Biochemist: The target is a STAS/SEC14 domain-containing protein from an Eisenbacteria bacterium, and the binder is a nanobody.

Target sequence: MPVTYALVGPLLKLDLEGHYRPKDIVAQFLAGLADPSCPNRVALLLDVTRSESLETRAPHEIRRIAQFLGPYHARIGGRCAVVARTDVHFGLSKMGSVYSEAVGVRAAVFRDCKSALDWLGVQSEV

Starting nanobody, numbered sequentially along its chain: QVQLVESGGGLVQAGGSLRLSCAASGFTSDDSIVAWYRQAPGKEREWVAAIDIGDGSTRYADSVKGRFTISRDNAKNTVYLQMNSLKPEDTAVYYCNVVEDIGEDDIGNYWGQGTQVTVSA

Predicted structure:
Amino acid sequence: MPVTYALVGPLLKLDLEGHYRPKDIVAQFLAGLADPSCPNRVALLLDVTRSESLETRAPHEIRRIAQFLGPYHARIGGRCAVVARTDVHFGLSKMGSVYSEAVGVRAAVFRDCKSALDWLGVQSEV
Amino acid sequence: QVQLVESGGGLVQAGGSLRLSCAASGFTSDDSIVAWYRQAPGKEREWVAAIDIGDGSTRYADSVKGRFTISRDNAKNTVYLQMNSLKPEDTAVYYCNVVEDIGEDDIGNYWGQGTQVTVSA
Repeated sequence: MPVTYALVGPLLKLDLEGHYRPKDIVAQFLAGLADPSCPNRVALLLDVTRSESLETRAPHEIRRIAQFLGPYHARIGGRCAVVARTDVHFGLSKMGSVYSEAVGVRAAVFRDCKSALDWLGVQSEV
Repeated sequence: QVQLVESGGGLVQAGGSLRLSCAASGFTSDDSIVAWYRQAPGKEREWVAAIDIGDGSTRYADSVKGRFTISRDNAKNTVYLQMNSLKPEDTAVYYCNVVEDIGEDDIGNYWGQGTQVTVSA
């Protein structure tokens, strides 16, 4: 599976690896929120460090993925952290963060998982 | 534009079987992800099973593995959930969900109205 979720305490982490489609992200996000172990409010983290799909997305595709979060802002505490390694992934994720703010979700982009977890306020041993 | 209609729910005794159907109109069958969710009274909606129409792969929640089978009839644009060895804790409203890419520009997320499944002791 190119997109997977993991729940660790309050953290819902999506790993976006290799080649995947926008619907793969949405389907795993929905499944994660509907996991019996999922708390009513989660800290959302998207790990795009191993993505082979992000660098080929058009801006409007990034917008649609980012804006999908709008209806779920309460479940994710109004925030989404993105972990990106390459300059290209980082820049494209920053573009996505601008779009997510239009639907009330504050997204921030980090180069490492520890920084993202600190911003989310999560004490997770990753 | 996508409309989903669940059917096949009802009352059944523990140990029994039911087959739920999710009939879809207005979506392409080639690359959708179809999932079943359920919601018991007073509980949050729970993911149950999914099928990727593109490659036919399936996944199941641990609580239903070995008892439930998700499948698709491509000719009828219909997804099924075969539920065997039903338990009282399977009692819930069962919802069909479809997630699909609408061209390169949009992500469809569609839900049916739900069908009631009641499993008596």

Where is the site?

Structural biologist: It is mostly helical. The target offers charged R21, K23, D24 and R64 alongside nonpolar P22, V26, A27, L30, I65 and F68. All structures and binding outcomes here are computed, not measured.

Biochemist: What does the nanobody substitution N109Y do in CDR3?

Structural biologist: Predicted binding is much weaker. N109 rests against the target's F68. Tyrosine may be too bulky there, but the variant has no reliable placement to inspect.

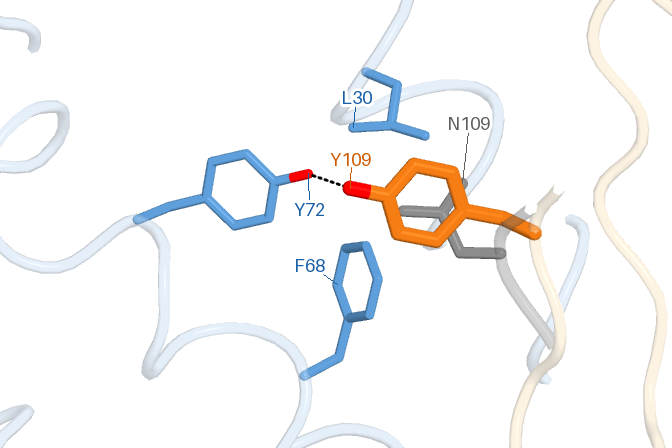
N109Y is shown with the old side chain gray, the new one orange, and target residues L30, F68 and Y72 blue. The close-ups each come from a single predicted structure, whose polar contacts are dashed; a bond that most other predictions lack is treated as absent in the text.

Biochemist: And D101S, in the same loop?

Structural biologist: The modelled interaction gets far weaker. D101 touches the target's P22 and K23, forming a salt bridge with K23 and a hydrogen bond to its backbone. The variant docks uncertainly, perhaps because serine lacks the charge.

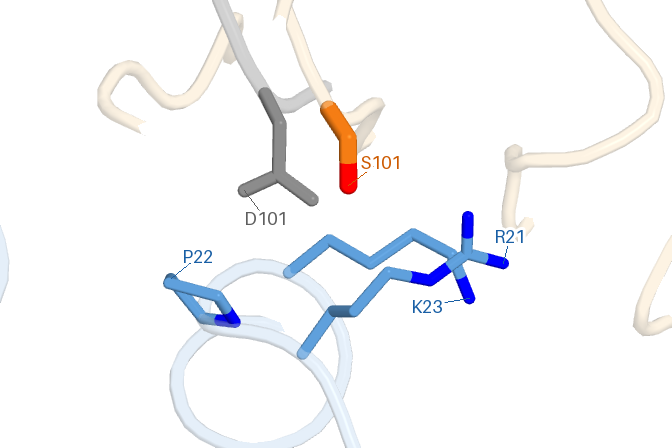
D101S is shown with target residues R21, P22 and K23.

Biochemist: What about S32D in CDR1?

Structural biologist: Predicted binding is essentially unchanged, so the start remains the running best. Either residue only grazes the target's K23, although the neighboring binder residue D31 stops packing against that lysine.

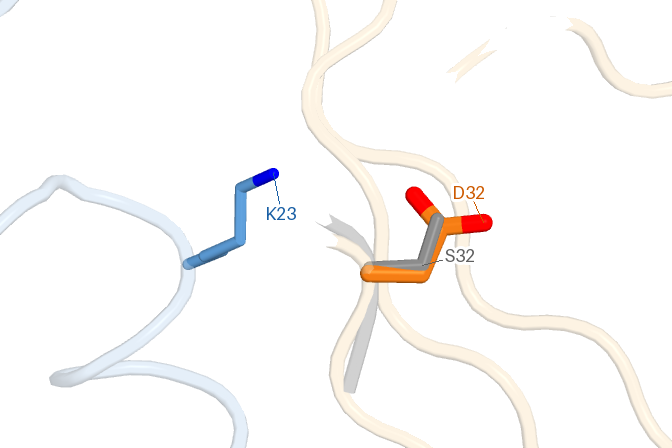
S32D appears beside the target's K23.

Biochemist: How does R59Y fare in CDR2?

Structural biologist: It makes predicted binding much weaker. R59 lies against the target's M1 and hydrogen-bonds to Q28. A rigid ring may not reproduce arginine's flexible reach, though no dependable pose emerges.

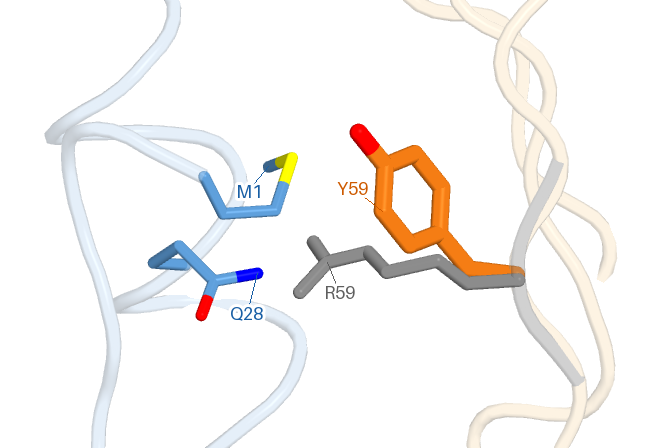
R59Y is overlaid on the earlier pose, near target residues M1 and Q28.

Biochemist: And D31M/V99A, across CDR1 and CDR3?

Structural biologist: The modelled interaction is far weaker, with no clear docking arrangement. D31 makes a salt bridge and a backbone hydrogen bond with the target's K23, while V99 nestles against K23 and V26. Losing either charge or nonpolar bulk could be responsible.

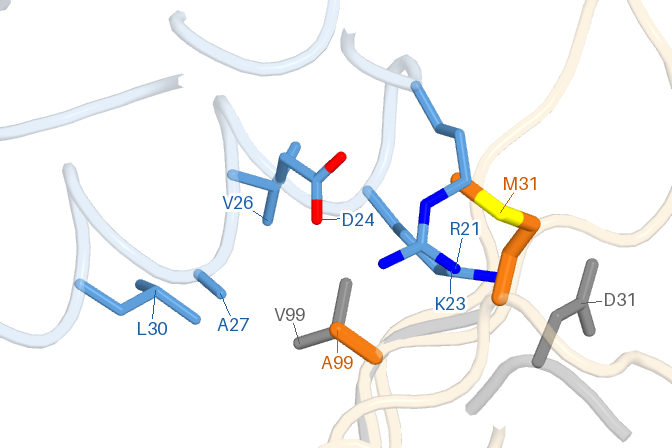
D31M/V99A is overlaid on the earlier pose, with target residues including K23 and V26.

Biochemist: What happens with D52T/N109D?

Structural biologist: Predicted binding is much weaker, and the placement is uncertain. The pair removes a CDR2 salt bridge to the target's R21 and puts a charge where N109 meets the target's nonpolar F68. Their effects cannot be separated.

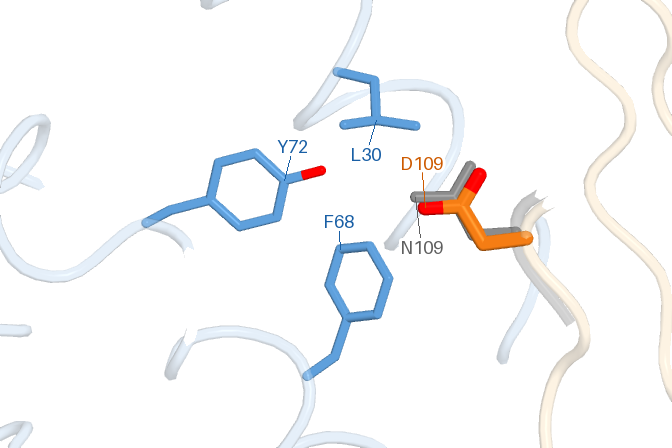
N109D is overlaid on the earlier pose, near target residues L30, F68 and Y72.

Biochemist: And V99Y/I107M, both in CDR3?

Structural biologist: The modelled interaction weakens sharply. Together, V99 and I107 cover the target's P22, K23, V26 and I65. Larger or longer side chains may fit this patch poorly, but there is no trustworthy pose to confirm it.

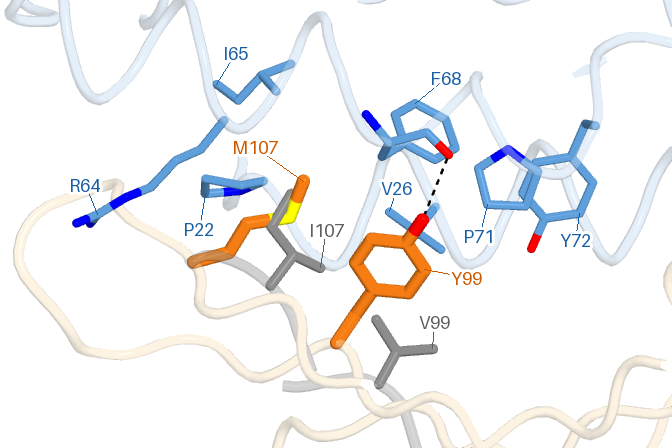
V99Y/I107M is shown with target residues including P22, V26, I65 and F68.

Biochemist: What does D52W do?

Structural biologist: Predicted binding is far weaker, without a settled pose. D52 pairs with the target's R21 but also sits near its like-charged D24. Any relief from repulsion is presumably outweighed by the lost salt bridge or tryptophan's bulk.

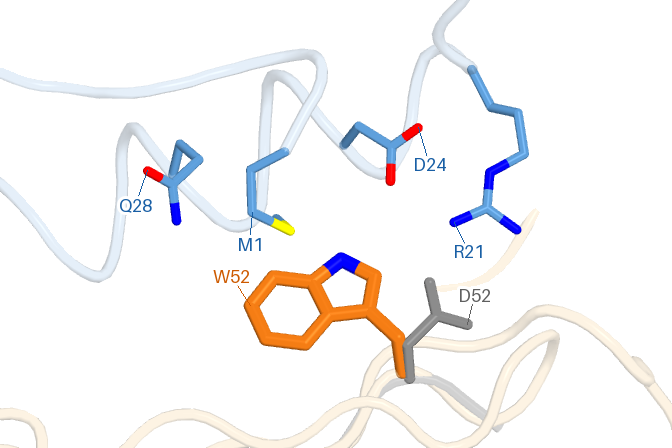
D52W is overlaid on the earlier pose, near target residues M1, R21, D24 and Q28.

Biochemist: How about D101G/D106E?

Structural biologist: The modelled interaction gets much weaker, and docking is unreliable. D106 only brushes the target's R64, whereas D101 pairs with K23. Given D101S, I suspect the missing carboxylate at 101, though this trial does not isolate it.

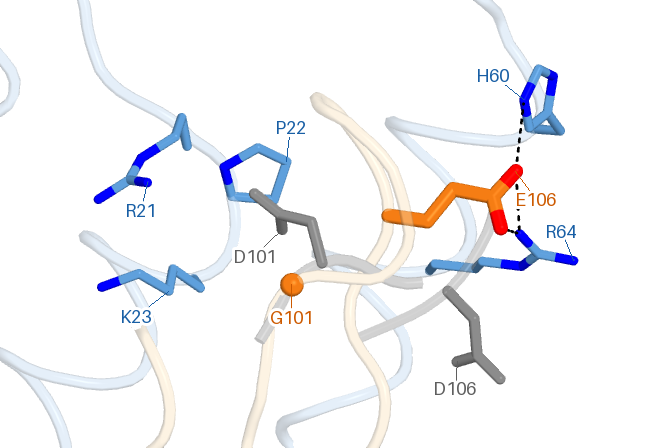
D101G/D106E appears with target residues including K23, H60 and R64.

Biochemist: And I53L in CDR2?

Structural biologist: Predicted binding is stronger, and this becomes the running best. Neither side chain contacts the target consistently. Elsewhere, the target's K23 loses its packing with binder D31 and its salt bridge with D101, which now pairs with the target's R64. The contacts do not clearly explain the gain.

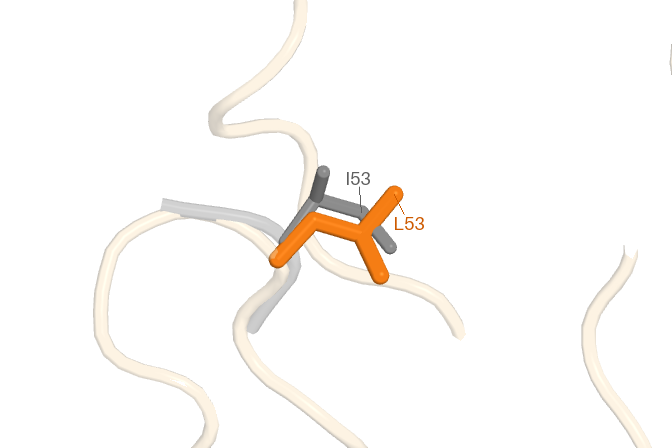
I53L is shown with no target residue close enough to draw.

Biochemist: With I53L carried forward, what does I107L do?

Structural biologist: The modelled interaction gets weaker. Leucine still meets the target's P22, R64 and I65 but misses V26, suggesting that isoleucine's branching fits better. Binder D101 regains its salt bridge to K23, while I33 loses contact with the target's D24, and Y37 loses a hydrogen bond to the target's A31 backbone.

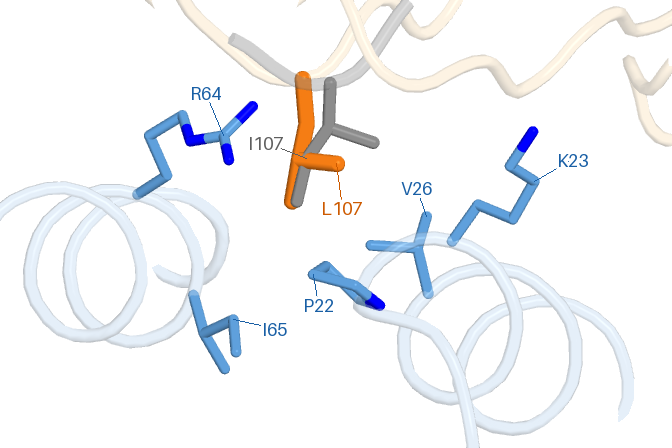
I107L is shown with target residues P22, K23, V26, R64 and I65.

Biochemist: What about D101E?

Structural biologist: Predicted binding is weaker. Glutamate keeps aspartate's contacts and adds packing against the target's R64, while binder D105 gains a salt bridge to R63. However, binder Y37 loses contact with the target's L30, and D106 loses its backbone hydrogen bond to R64. The longer side chain may shift the fit.

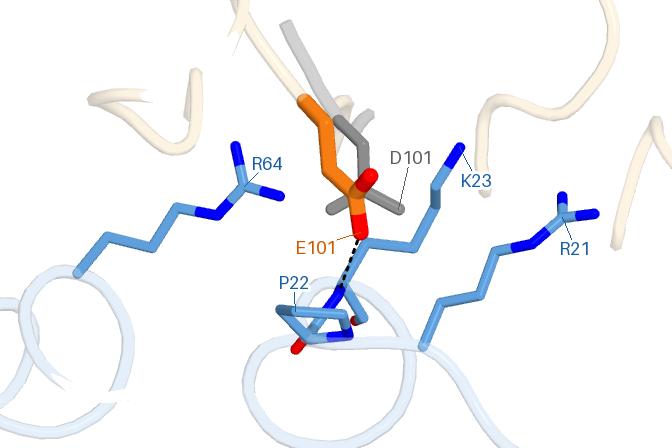
D101E appears with target residues R21, P22, K23 and R64.

Biochemist: And I33K in CDR1?

Structural biologist: The modelled interaction becomes far weaker, leaving no credible placement. I33 sits against the target's K23, D24 and A27. Lysine probably sacrifices compact packing while bringing a positive charge close to K23.

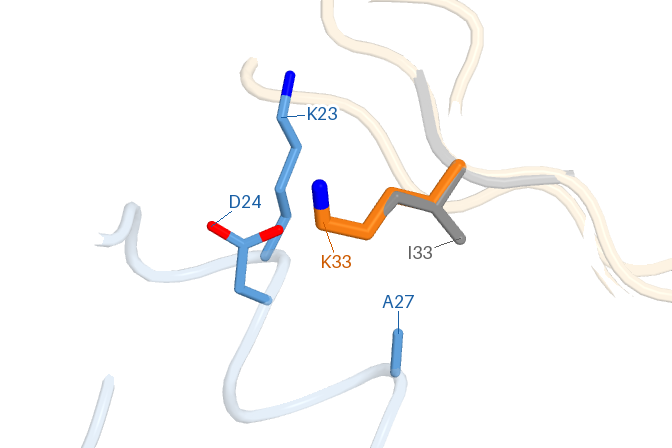
I33K is overlaid on the earlier pose, near target residues K23, D24 and A27.

Biochemist: How does D31I/D101G fare?

Structural biologist: Predicted binding is much weaker, and the pose is unresolved. In the running best, D31 and D101 form salt bridges with the target's K23 and R64, respectively. Removing both acids plausibly spoils that charge match, though their shares are unknown.

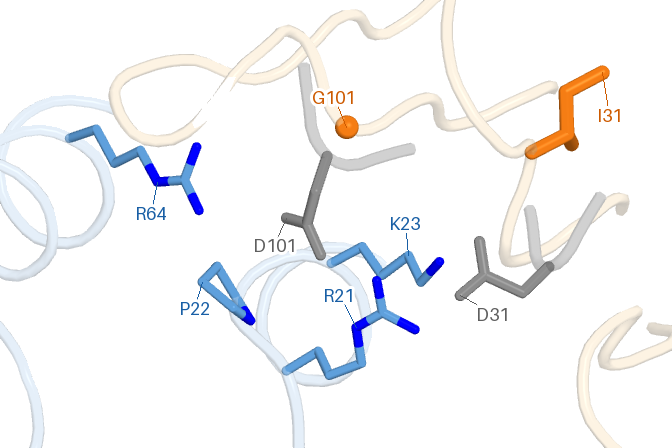
D31I/D101G is overlaid on the earlier pose, near target residues R21, P22, K23 and R64.

Biochemist: And D31S/R59L?

Structural biologist: The modelled interaction gets far weaker, and the nanobody docks differently. Its residue 31 trades the target's K23 for a backbone hydrogen bond to R63. Residue 59 leaves the target's M1 and Q28 for its G70, P71 and V103. One or both original residues may help set the orientation.

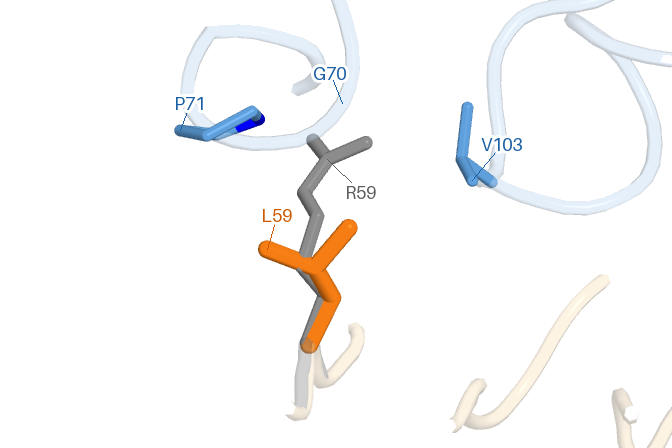
R59L is shown with the old binder laid onto the new pose, near target residues G70, P71 and V103.

Biochemist: What does S32A/G103P do?

Structural biologist: Predicted binding is stronger, so both join I53L in the running best. Alanine, like serine, only skims the target's K23. P103 makes no persistent contact, and the backbone hydrogen bonds from binder G103 and D106 to the target's R64 disappear. The contacts do not explain the gain. Proline might stiffen CDR3, but neither substitution is tested alone.

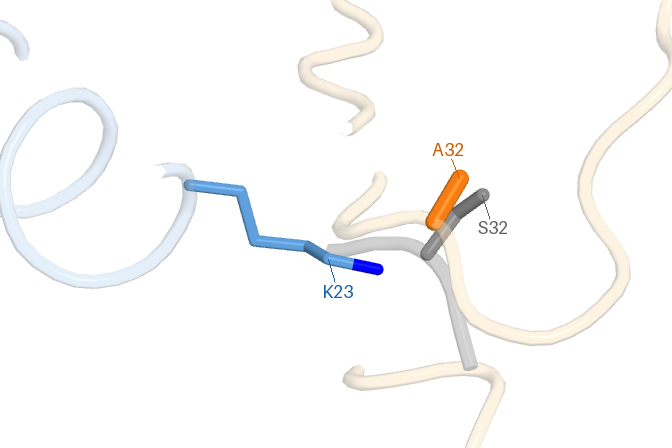
S32A appears beside the target's K23.

Biochemist: On that background, what about S29P/V99T?

Structural biologist: The modelled interaction is much weaker. Proline loses serine's glancing contact with the target's K23, while threonine still meets K23 and V26. Binder D31 gains bonds to the target's R21, and R59 to Q28, but Y37 loses its packing against L30, and N109 its hydrogen bond to the target's Y72. A hydroxyl in a nonpolar patch or a constrained CDR1 could be the cause.

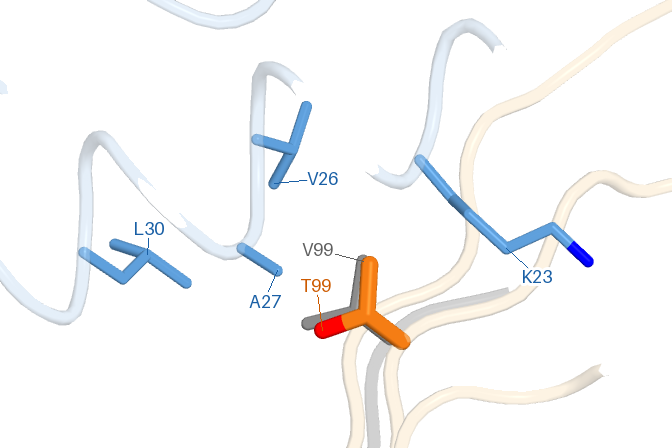
V99T is shown with target residues K23, V26, A27 and L30.

Biochemist: Which design is best overall?

Structural biologist: The one carrying S32A/I53L/G103P. Its predicted binding is much stronger than the start's, with moderate confidence in the modelled interface.

Its sequence is: QVQLVESGGGLVQAGGSLRLSCAASGFTSDDAIVAWYRQAPGKEREWVAAIDLGDGSTRYADSVKGRFTISRDNAKNTVYLQMNSLKPEDTAVYYCNVVEDIPEDDIGNYWGQGTQVTVSA

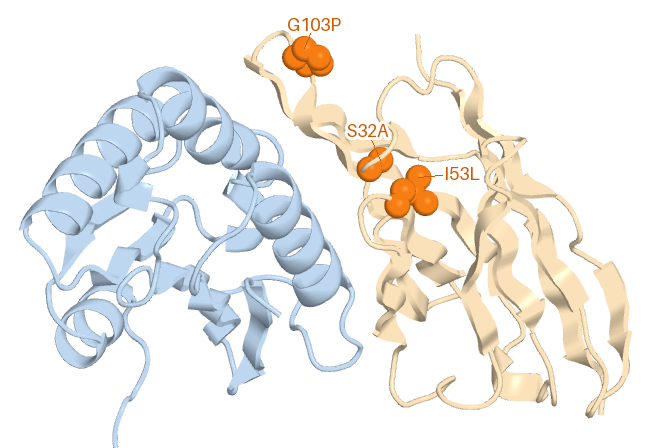
The final complex shows the target in pale blue, the binder in pale orange, and side chains differing from the start as orange spheres.

Biochemist: So what does this target want from a binder?

Structural biologist: The predictions favor acidic residues at binder positions 31, 52 and 101, around the target's R21 and K23, with aspartate preferred over glutamate at 101. They favor branched nonpolar I33, V99 and I107 over the target's P22, V26, A27 and I65, along with arginine at 59 beside M1 and asparagine at 109 beside F68 and Y72. Evidence for positions 31 and 99 comes only from paired substitutions. Framework Y37, E46 and W47 contact the target between L30 and P36, but their alternatives are untested.

The predictions disfavor removing those acids, placing large aromatics at 52, 59 or 109, or putting lysine at 33. They favor keeping the main contact residues and making modest changes beside them, where side chains have little direct contact with the target.